User: The target is a tetratricopeptide repeat protein from Actinomycetes, and I have a 69-residue minibinder for it.

Target sequence: MVLITFRGGGRGGEHGSNNPSKSIEHMCDTRRMADDRMADIFAAVRLGGGNPAAARQALEKLWDEIGEGGDPLHRCVIAHHLADLQGAAADALLWDRRALAAVFGPGIPLDEGLRSFLPSLYLNLADSHRRVGDFDTARMQLTIARGHLDVLAADAYGALIRSELERVESALARGSTEPLSS

Starting binder: FMEFATRLFNLIKKYFGGLDPFLDELLEKAEEELKKPDTPEVRKEIRKLLHKAFVPVFFAPRGFWRKKQ

Modelled complex:
């Protein structure tokens, strides 16, 4: 599946409108939506630690309420976490695709702030493809994730992402479709 | 801007504070910056800290935050 790669190359020269952290600044500038929606998103994501069924229900409600025209950052975060709350690999894959699609939607400029999400988004997509047994696609997505590692700082988060890339790569080398152990 | 940034850092602290030392250090730095006068330089630093905190909060590896509970 190469849908993401067509969008990942940018919109044929649309990169000139990018500014660092613009997606997060935009969220700050649209304060009414950010106040209400971000609080609801934080609560639902945190609820997943103790009550995954309730968290899934809350995030699905938010996804439906925000709709296709909703803020790309909100949609991406919601879908990304919904993927984490699925039992079936096919359902996780669906939500991982949706999370990445939210960042690359038509008319949505890719900026440096949204680019910092790409390693995690492609990593999870690769792992979901691995879990459904599509190893060729999983390797392609992992390669794309590696191609975006330059947006990460040399800090604890960057180290976590690099470590998780190695775990997924190792599972691929073993031909494993089993969920990665925590 | 400053009001919204404060509210967002407060949400991060409320739901994720105390779970990870890297994040807690970022939150401490943000609290220090938010006490400073509102200048373009302070705003730039707060944007940087907000971005650094937001990404791990929502885009850590799958299951990372659930294990911290």
């Amino acid at each position: 599946m190469v849908l993401i790669t067509f969008r990942g190359g940018g919109r044929g020269g649309e990169h000139g409108s990018n500014n660092p952290s613009k997606s997060i600044e935009h969220m700050c500038d649209t304060r009414r939506m950010a106040d209400d929606r971000m609080a609801d998103i934080f609560a639902a994501v945190r609820l997943g630690g103790g009550n995954p069924a309730a968290a899934r229900q809350a995030l699905e409600k938010l996804w439906d309420e925000i709709g296709e025209g909703g803020d790309p950052l909100h949609r991406c975060v919601i879908a990304h976490h919904l993927a984490d709350l699925q039992g079936a690999a096919a359902d996780a894959l669906l939500w991982d695709r949706r999370a990445l699609a939210a960042v690359f939607g038509p008319g949505i400029p890719l900026d440096e702030g949204l680019r910092s999400f790409l390693p995690s988004l492609y990593l999870n997509l690769a792992d979901s493809h691995r879990r459904v047994g599509d190893f060729d696609t999983a390797r392609m997505q992992l390669t794309i994730a590696r191609g975006h590692l330059d947006v990460l700082a040399a800090d604890a988060y960057g180290a976590l992402i690099r470590s998780e890339l190695e775990r997924v790569e190792s599972a691929l080398a073993r031909g494993s479709t089993e969920p990665l152990s925590s | 801007f400053m009001e919204f940034a404060t509210r967002l850092f407060n949400l991060i602290k409320k739901y994720f504070g105390g779970l990870d030392p890297f994040l807690d250090e970022l939150l401490e730095k943000a609290e220090e910056e938010l006490k400073k006068p509102d200048t373009p330089e302070v705003r730039k630093e707060i944007r940087k800290l907000l971005h650094k905190a937001f990404v791990p909060v929502f885009f850590a590896p799958r299951g990372f935050w659930r294990k911290k509970q």

What is the site like?

Advisor: It is mostly helical, with hydrophobic target residues such as Met38, Phe42, Val77 and Phe117 alongside charged ones such as Arg46, Asp84 and Asp96. All structures and binding effects here are computed, not measured. Each step edits the baseline, meaning the best design so far.

User: What does Y15F+F58N do? Binder Tyr15, in helix 1, touches target Phe42, Ala43 and Arg46. Binder Phe58, in helix 3, meets target Met38, Phe42, Val45 and Val77, with a backbone hydrogen bond to His81.

Advisor: The pair is predicted to be beneficial and becomes the baseline. Phe15 keeps the tyrosine's contacts, while Asn58 retains target Phe42 and Val77 and hydrogen-bonds to His81. That bond may offset the lost packing, but this step cannot separate the edits.

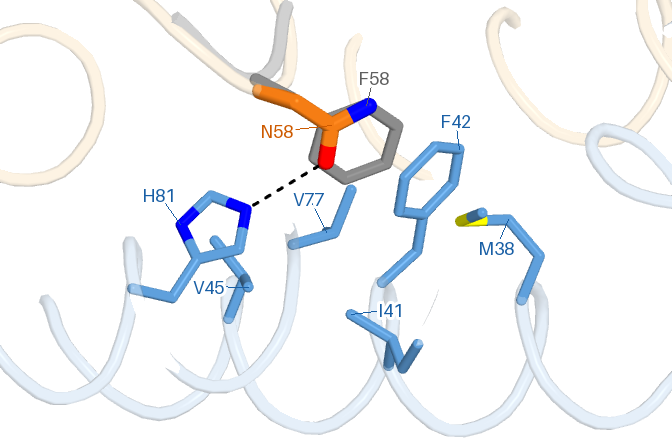
F58N, with the old side chain gray and the new one orange, among target residues in blue, including Phe42, Val77 and His81. In every panel, a dashed line is a polar contact in that particular model; the description keeps to bonds found in a majority of the models.

User: And L11R? Binder Leu11, in helix 1, rests on target Met38, Ala39 and Phe42.

Advisor: This variant is predicted to bind far more weakly, so the baseline stays. Arg11 hydrogen-bonds to the target backbone at Ala34 and Asp35 but leaves Met38 and Phe42. Polar bonds probably cannot repay the loss of hydrophobic cover there.

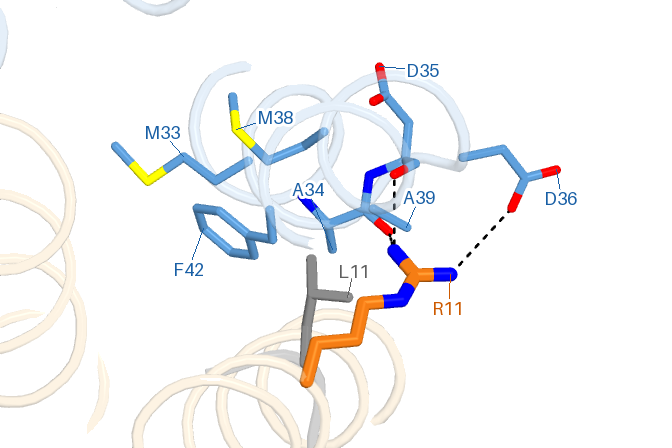
L11R beside target Ala34, Asp35, Met38, Ala39 and Phe42.

User: What about R47V+F59S? Binder Arg47, in helix 3, touches target Met1 and Val2. Binder Phe59, in a loop, sits among target Cys76, Val77, His80, Phe117, Ser120 and Leu121.

Advisor: These edits are predicted to destabilize the complex greatly and are dropped. Val47 meets target Ile24 and Cys28. Ser59 keeps the backbone bonds to target Ser120 and Tyr157 and adds a bond to the latter, but packs only against Phe117. An emptied pocket is a likely cause, though the edits are not separated.

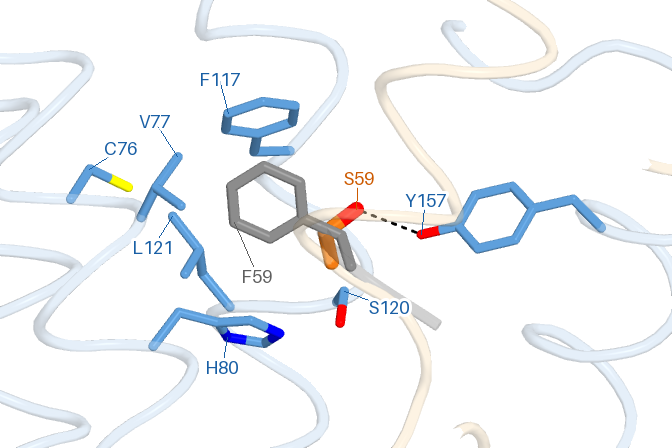
F59S with target Val77, His80, Phe117, Ser120, Leu121 and Tyr157.

User: How does F22Y+R66W fare? Binder Phe22, in helix 2, lies on target Asp155 and Ala156. Binder Arg66, in helix 4, touches target Gly48 and Gly49 and forms a salt bridge with Asp84.

Advisor: Weaker binding is predicted, and the baseline holds. Tyr22 adds a hydrogen bond to target Asp155. Trp66 reaches target Leu85 but gives up the salt bridge, which may matter more than the added packing.

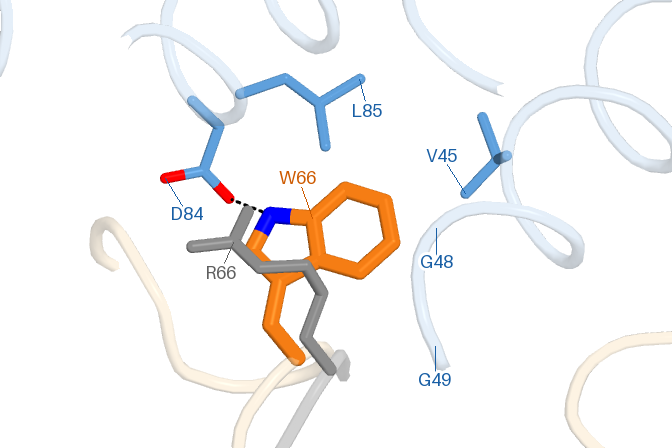
R66W near target Gly48, Gly49, Asp84 and Leu85.

User: What about N58F alone? Binder Asn58 touches target Phe42 and Val77 and bonds to His81.

Advisor: On this baseline it is predicted to be strongly deleterious, so Asn58 stays. Phe58 adds contacts with target Met38, Ile41 and Val45 and bonds to His81 through its backbone. These contacts do not explain the drop.

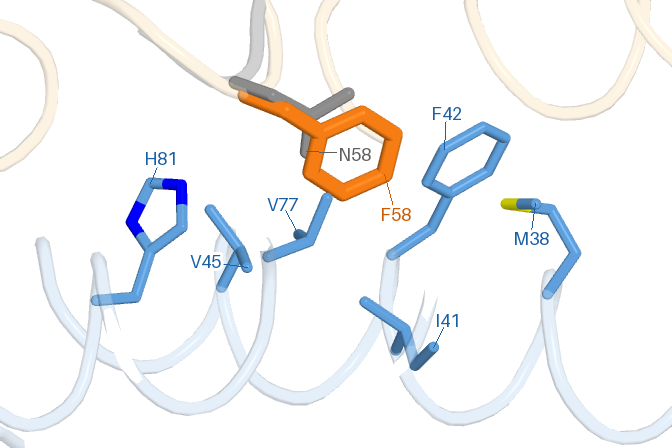
N58F among target Met38, Ile41, Phe42, Val45, Val77 and His81.

User: And L19A+Q69E, both in binder loops? Leu19 only grazes target Arg46, while Gln69 touches target Arg46 and Gly49 and bonds to the Arg46 backbone.

Advisor: The design is predicted to bind much more weakly and is set aside. Ala19 has no stable contact, and Glu69 merely skims the target, without the hydrogen bond. Either edit could loosen the hold around target Arg46.

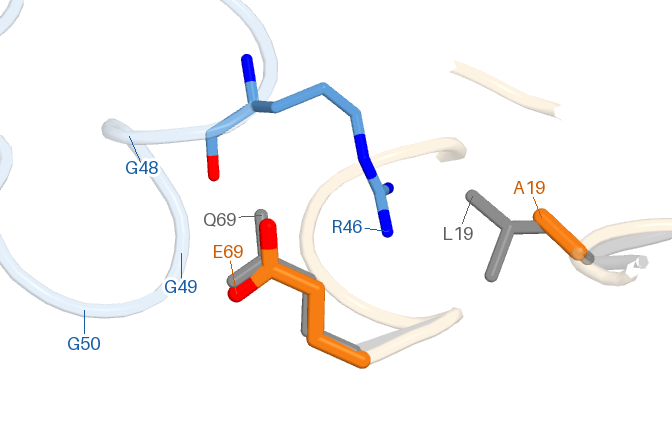
L19A+Q69E near target Arg46, Gly48, Gly49 and Gly50.

User: What happens with L11P+H51Y+G63A? Binder Leu11 covers target Met38, Ala39 and Phe42. Binder His51, in helix 3, brushes target Met33, Gly113 and Ser116, and the backbone of binder loop residue Gly63 bonds to target Asp84.

Advisor: A large destabilization is predicted, so none is kept. The binder shifts, with Tyr51 bonding to target Asp155 and the Ala153 backbone. Pro11 retains only target Met38, and Ala63 loses the Asp84 bond. Proline may also distort helix 1, but the blame cannot be assigned to one edit.

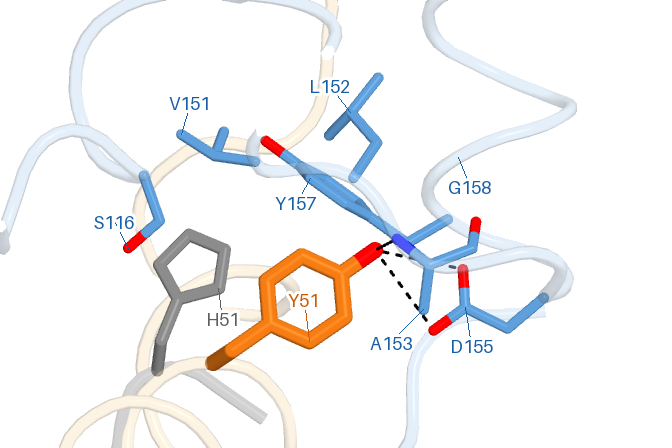
H51Y, with the old binder laid onto the new pose, near target Leu152, Ala153, Asp155 and Tyr157.

User: What about F22Y+N58F? Binder Phe22 contacts target Asp155 and Ala156, and binder Asn58 contacts target Phe42, Val77 and His81.

Advisor: The combination is predicted to be deleterious, leaving the baseline unchanged. Tyr22 bonds to target Asp155, and Phe58 adds target Met38 and Val45. Elsewhere, binder Gly63 and Arg66 lose hydrogen bonds to target Asp84, which might contribute.

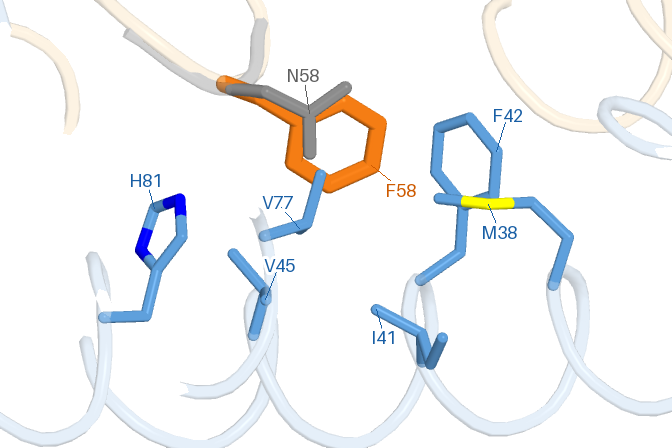
N58F with target Met38, Phe42, Val45, Val77 and His81.

User: And L8R+F16N+R62E? In binder helix 1, Leu8 touches target Met33 and Ala34, and Phe16 touches target Phe42, Val45 and Arg46. Binder Arg62, in a loop, meets target Asp84 and Asn124 and pairs with Asp96.

Advisor: Far weaker binding is predicted, and the edits are discarded. The binder cannot be placed reliably, so its new contacts are unknown. Plausibly, it suffers both from losing hydrophobic side chains and from bringing a negative charge toward aspartates.

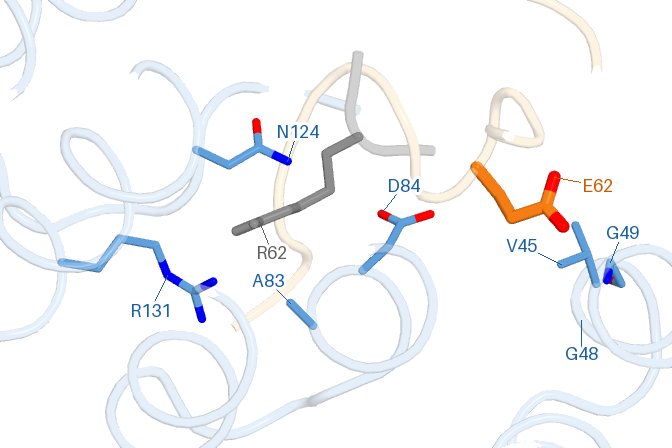
R62E, with the variant laid onto the earlier pose, near target Asp84, Asn124 and Arg131.

User: How about F4D+F9L+N58F? In binder helix 1, Phe4 lies on target Thr30 and Arg31, while Phe9 has no lasting target contact. Binder Asn58 still meets target Phe42, Val77 and His81.

Advisor: This design is predicted to bind more tightly and becomes the baseline. Asp4 keeps the same neighbors, Leu9 stays off the target, and Phe58 adds target Met38 and Val45. Since N58F alone is unfavorable, its effect seems to depend on the accompanying edits. Aspartate may suit the positive target Arg31, but F4D and F9L are not separated.

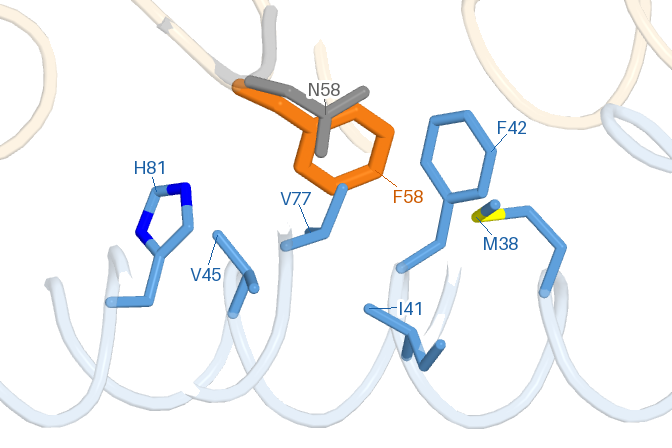
N58F beside target Met38, Phe42, Val45, Val77 and His81.

User: What does P56A do? Binder Pro56, in helix 3, leans on target Tyr157.

Advisor: It is predicted to stabilize the complex and is carried forward. Ala56 hardly reaches Tyr157, but binder Phe22 now does, and binder His51 gains target Phe117 and a bond to the Gly113 backbone. Alanine probably lets the helix settle better than proline, which lacks a backbone hydrogen-bond donor.

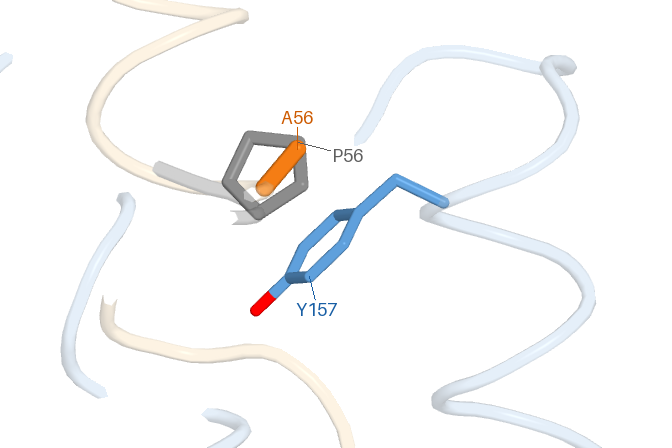
P56A next to target Tyr157.

User: And F22Y alone? Binder Phe22 now touches target Asp155, Ala156 and Tyr157.

Advisor: The edit is predicted to be neutral, so Phe22 stays. Tyr22 keeps those contacts and bonds to Asp155, perhaps only replacing bonds that both groups would make with water.

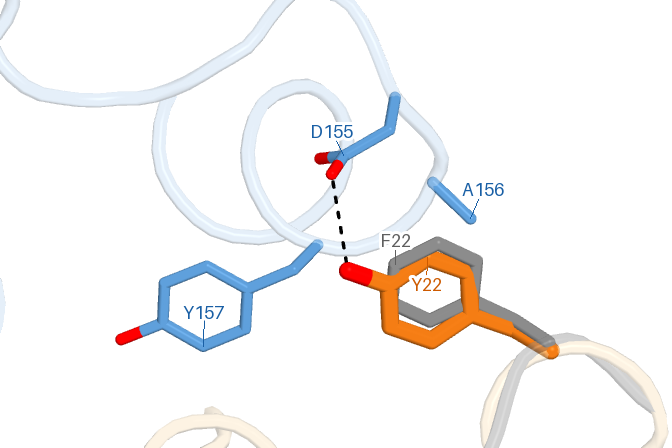
F22Y against target Asp155, Ala156 and Tyr157.

User: What about F15R+L19Y+F54L? Binder Phe15 lies on target Phe42, Ala43 and Arg46, and binder Leu19 grazes that arginine. Binder Phe54, in helix 3, contacts target Met33, Met38, Leu73, Val77 and Phe117.

Advisor: They are predicted to destabilize the complex and are not kept. Arg15 preserves the old contacts and Tyr19 settles against target Arg46, but Leu54 retains only target Met33 and Phe117. Leucine may underfill this hydrophobic patch, though the other edits could contribute.

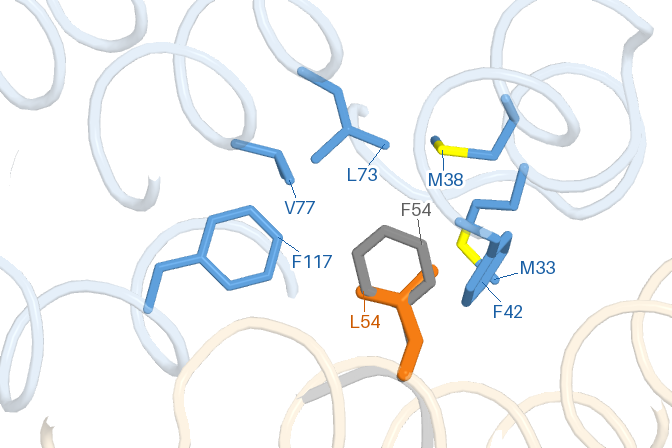
F54L among target Met33, Met38, Leu73, Val77 and Phe117.

User: How does F15Y+R47E fare? Binder Phe15 touches target Phe42, Ala43 and Arg46, and binder Arg47 now just brushes target Thr30.

Advisor: Predicted binding is about the same, and the baseline stands. Both new residues keep the old contacts, suggesting that either ring serves at position 15 and that the charge at 47 matters little here.

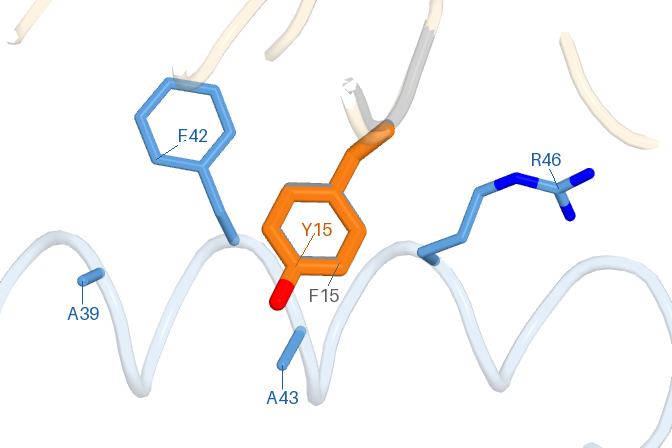
F15Y beside target Ala39, Phe42, Ala43 and Arg46.

User: And F1Y+P61H, both in binder loops? Phe1 touches target Thr30, and Pro61 sits on target Leu160, Ile161 and Glu164.

Advisor: The pair is predicted to be highly deleterious and is dropped. Tyr1 scarcely reaches target Thr30. His61 bonds to target Asn124 but leaves Leu160 and Ile161, while binder Arg62 loses its salt bridges to target Asp84 and Asp96. Proline may hold this loop in position, although its edit is not isolated.

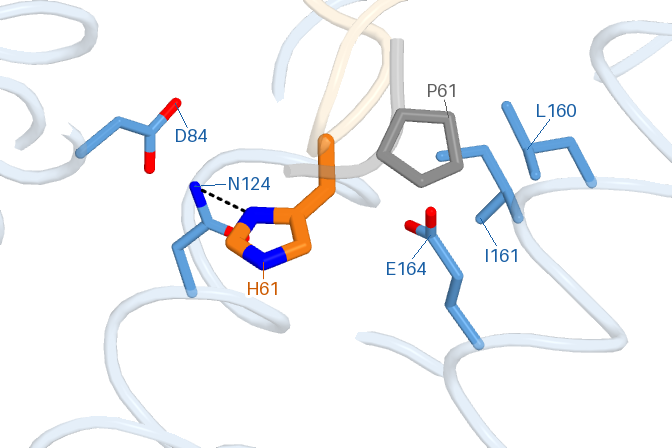
P61H near target Asp84, Asn124, Leu160, Ile161 and Glu164.

User: Which design is best overall?

Advisor: It is the baseline reached with P56A, which is predicted to bind far more tightly than the start, with a confidently modelled interface. It carries F4D+F9L+Y15F+P56A, and position 58 is back to phenylalanine.

Final binder: FMEDATRLLNLIKKFFGGLDPFLDELLEKAEEELKKPDTPEVRKEIRKLLHKAFVAVFFAPRGFWRKKQ

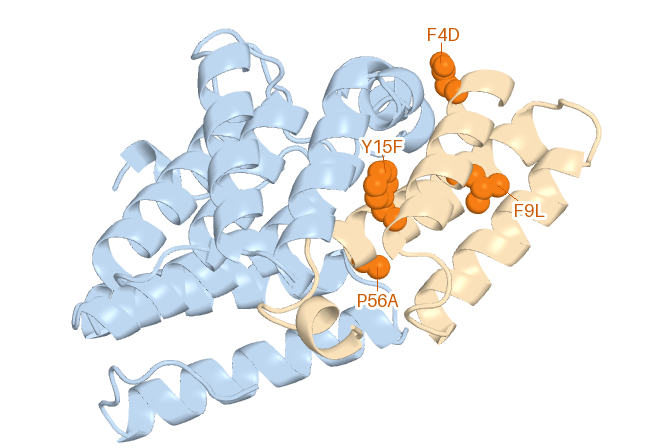
The whole final complex, with the target pale blue, the binder pale orange and side chains that differ from the start as orange spheres.

User: What does this target want from a binder?

Advisor: The predictions favor a hydrophobic core, though much of the evidence comes from combined edits. Binder Leu11, Phe16 and an aromatic ring at 15 cover the area around target Phe42, while binder Phe54 and Phe59 fill the region around target Val77 and Phe117. Position 58 takes asparagine or phenylalanine depending on context.

At the edges, they favor binder Arg62 and Arg66 facing target Asp84, with Arg62 also reaching Asp96. Binder Asp4 forms a salt bridge with target Arg31 in the final model. Alanine is preferred to proline at helical position 56, whereas proline appears to suit loop position 61.

They argue against charge or proline at 11, smaller side chains at 54 or 59, and trading the binder's packing or salt bridges for an extra hydrogen bond.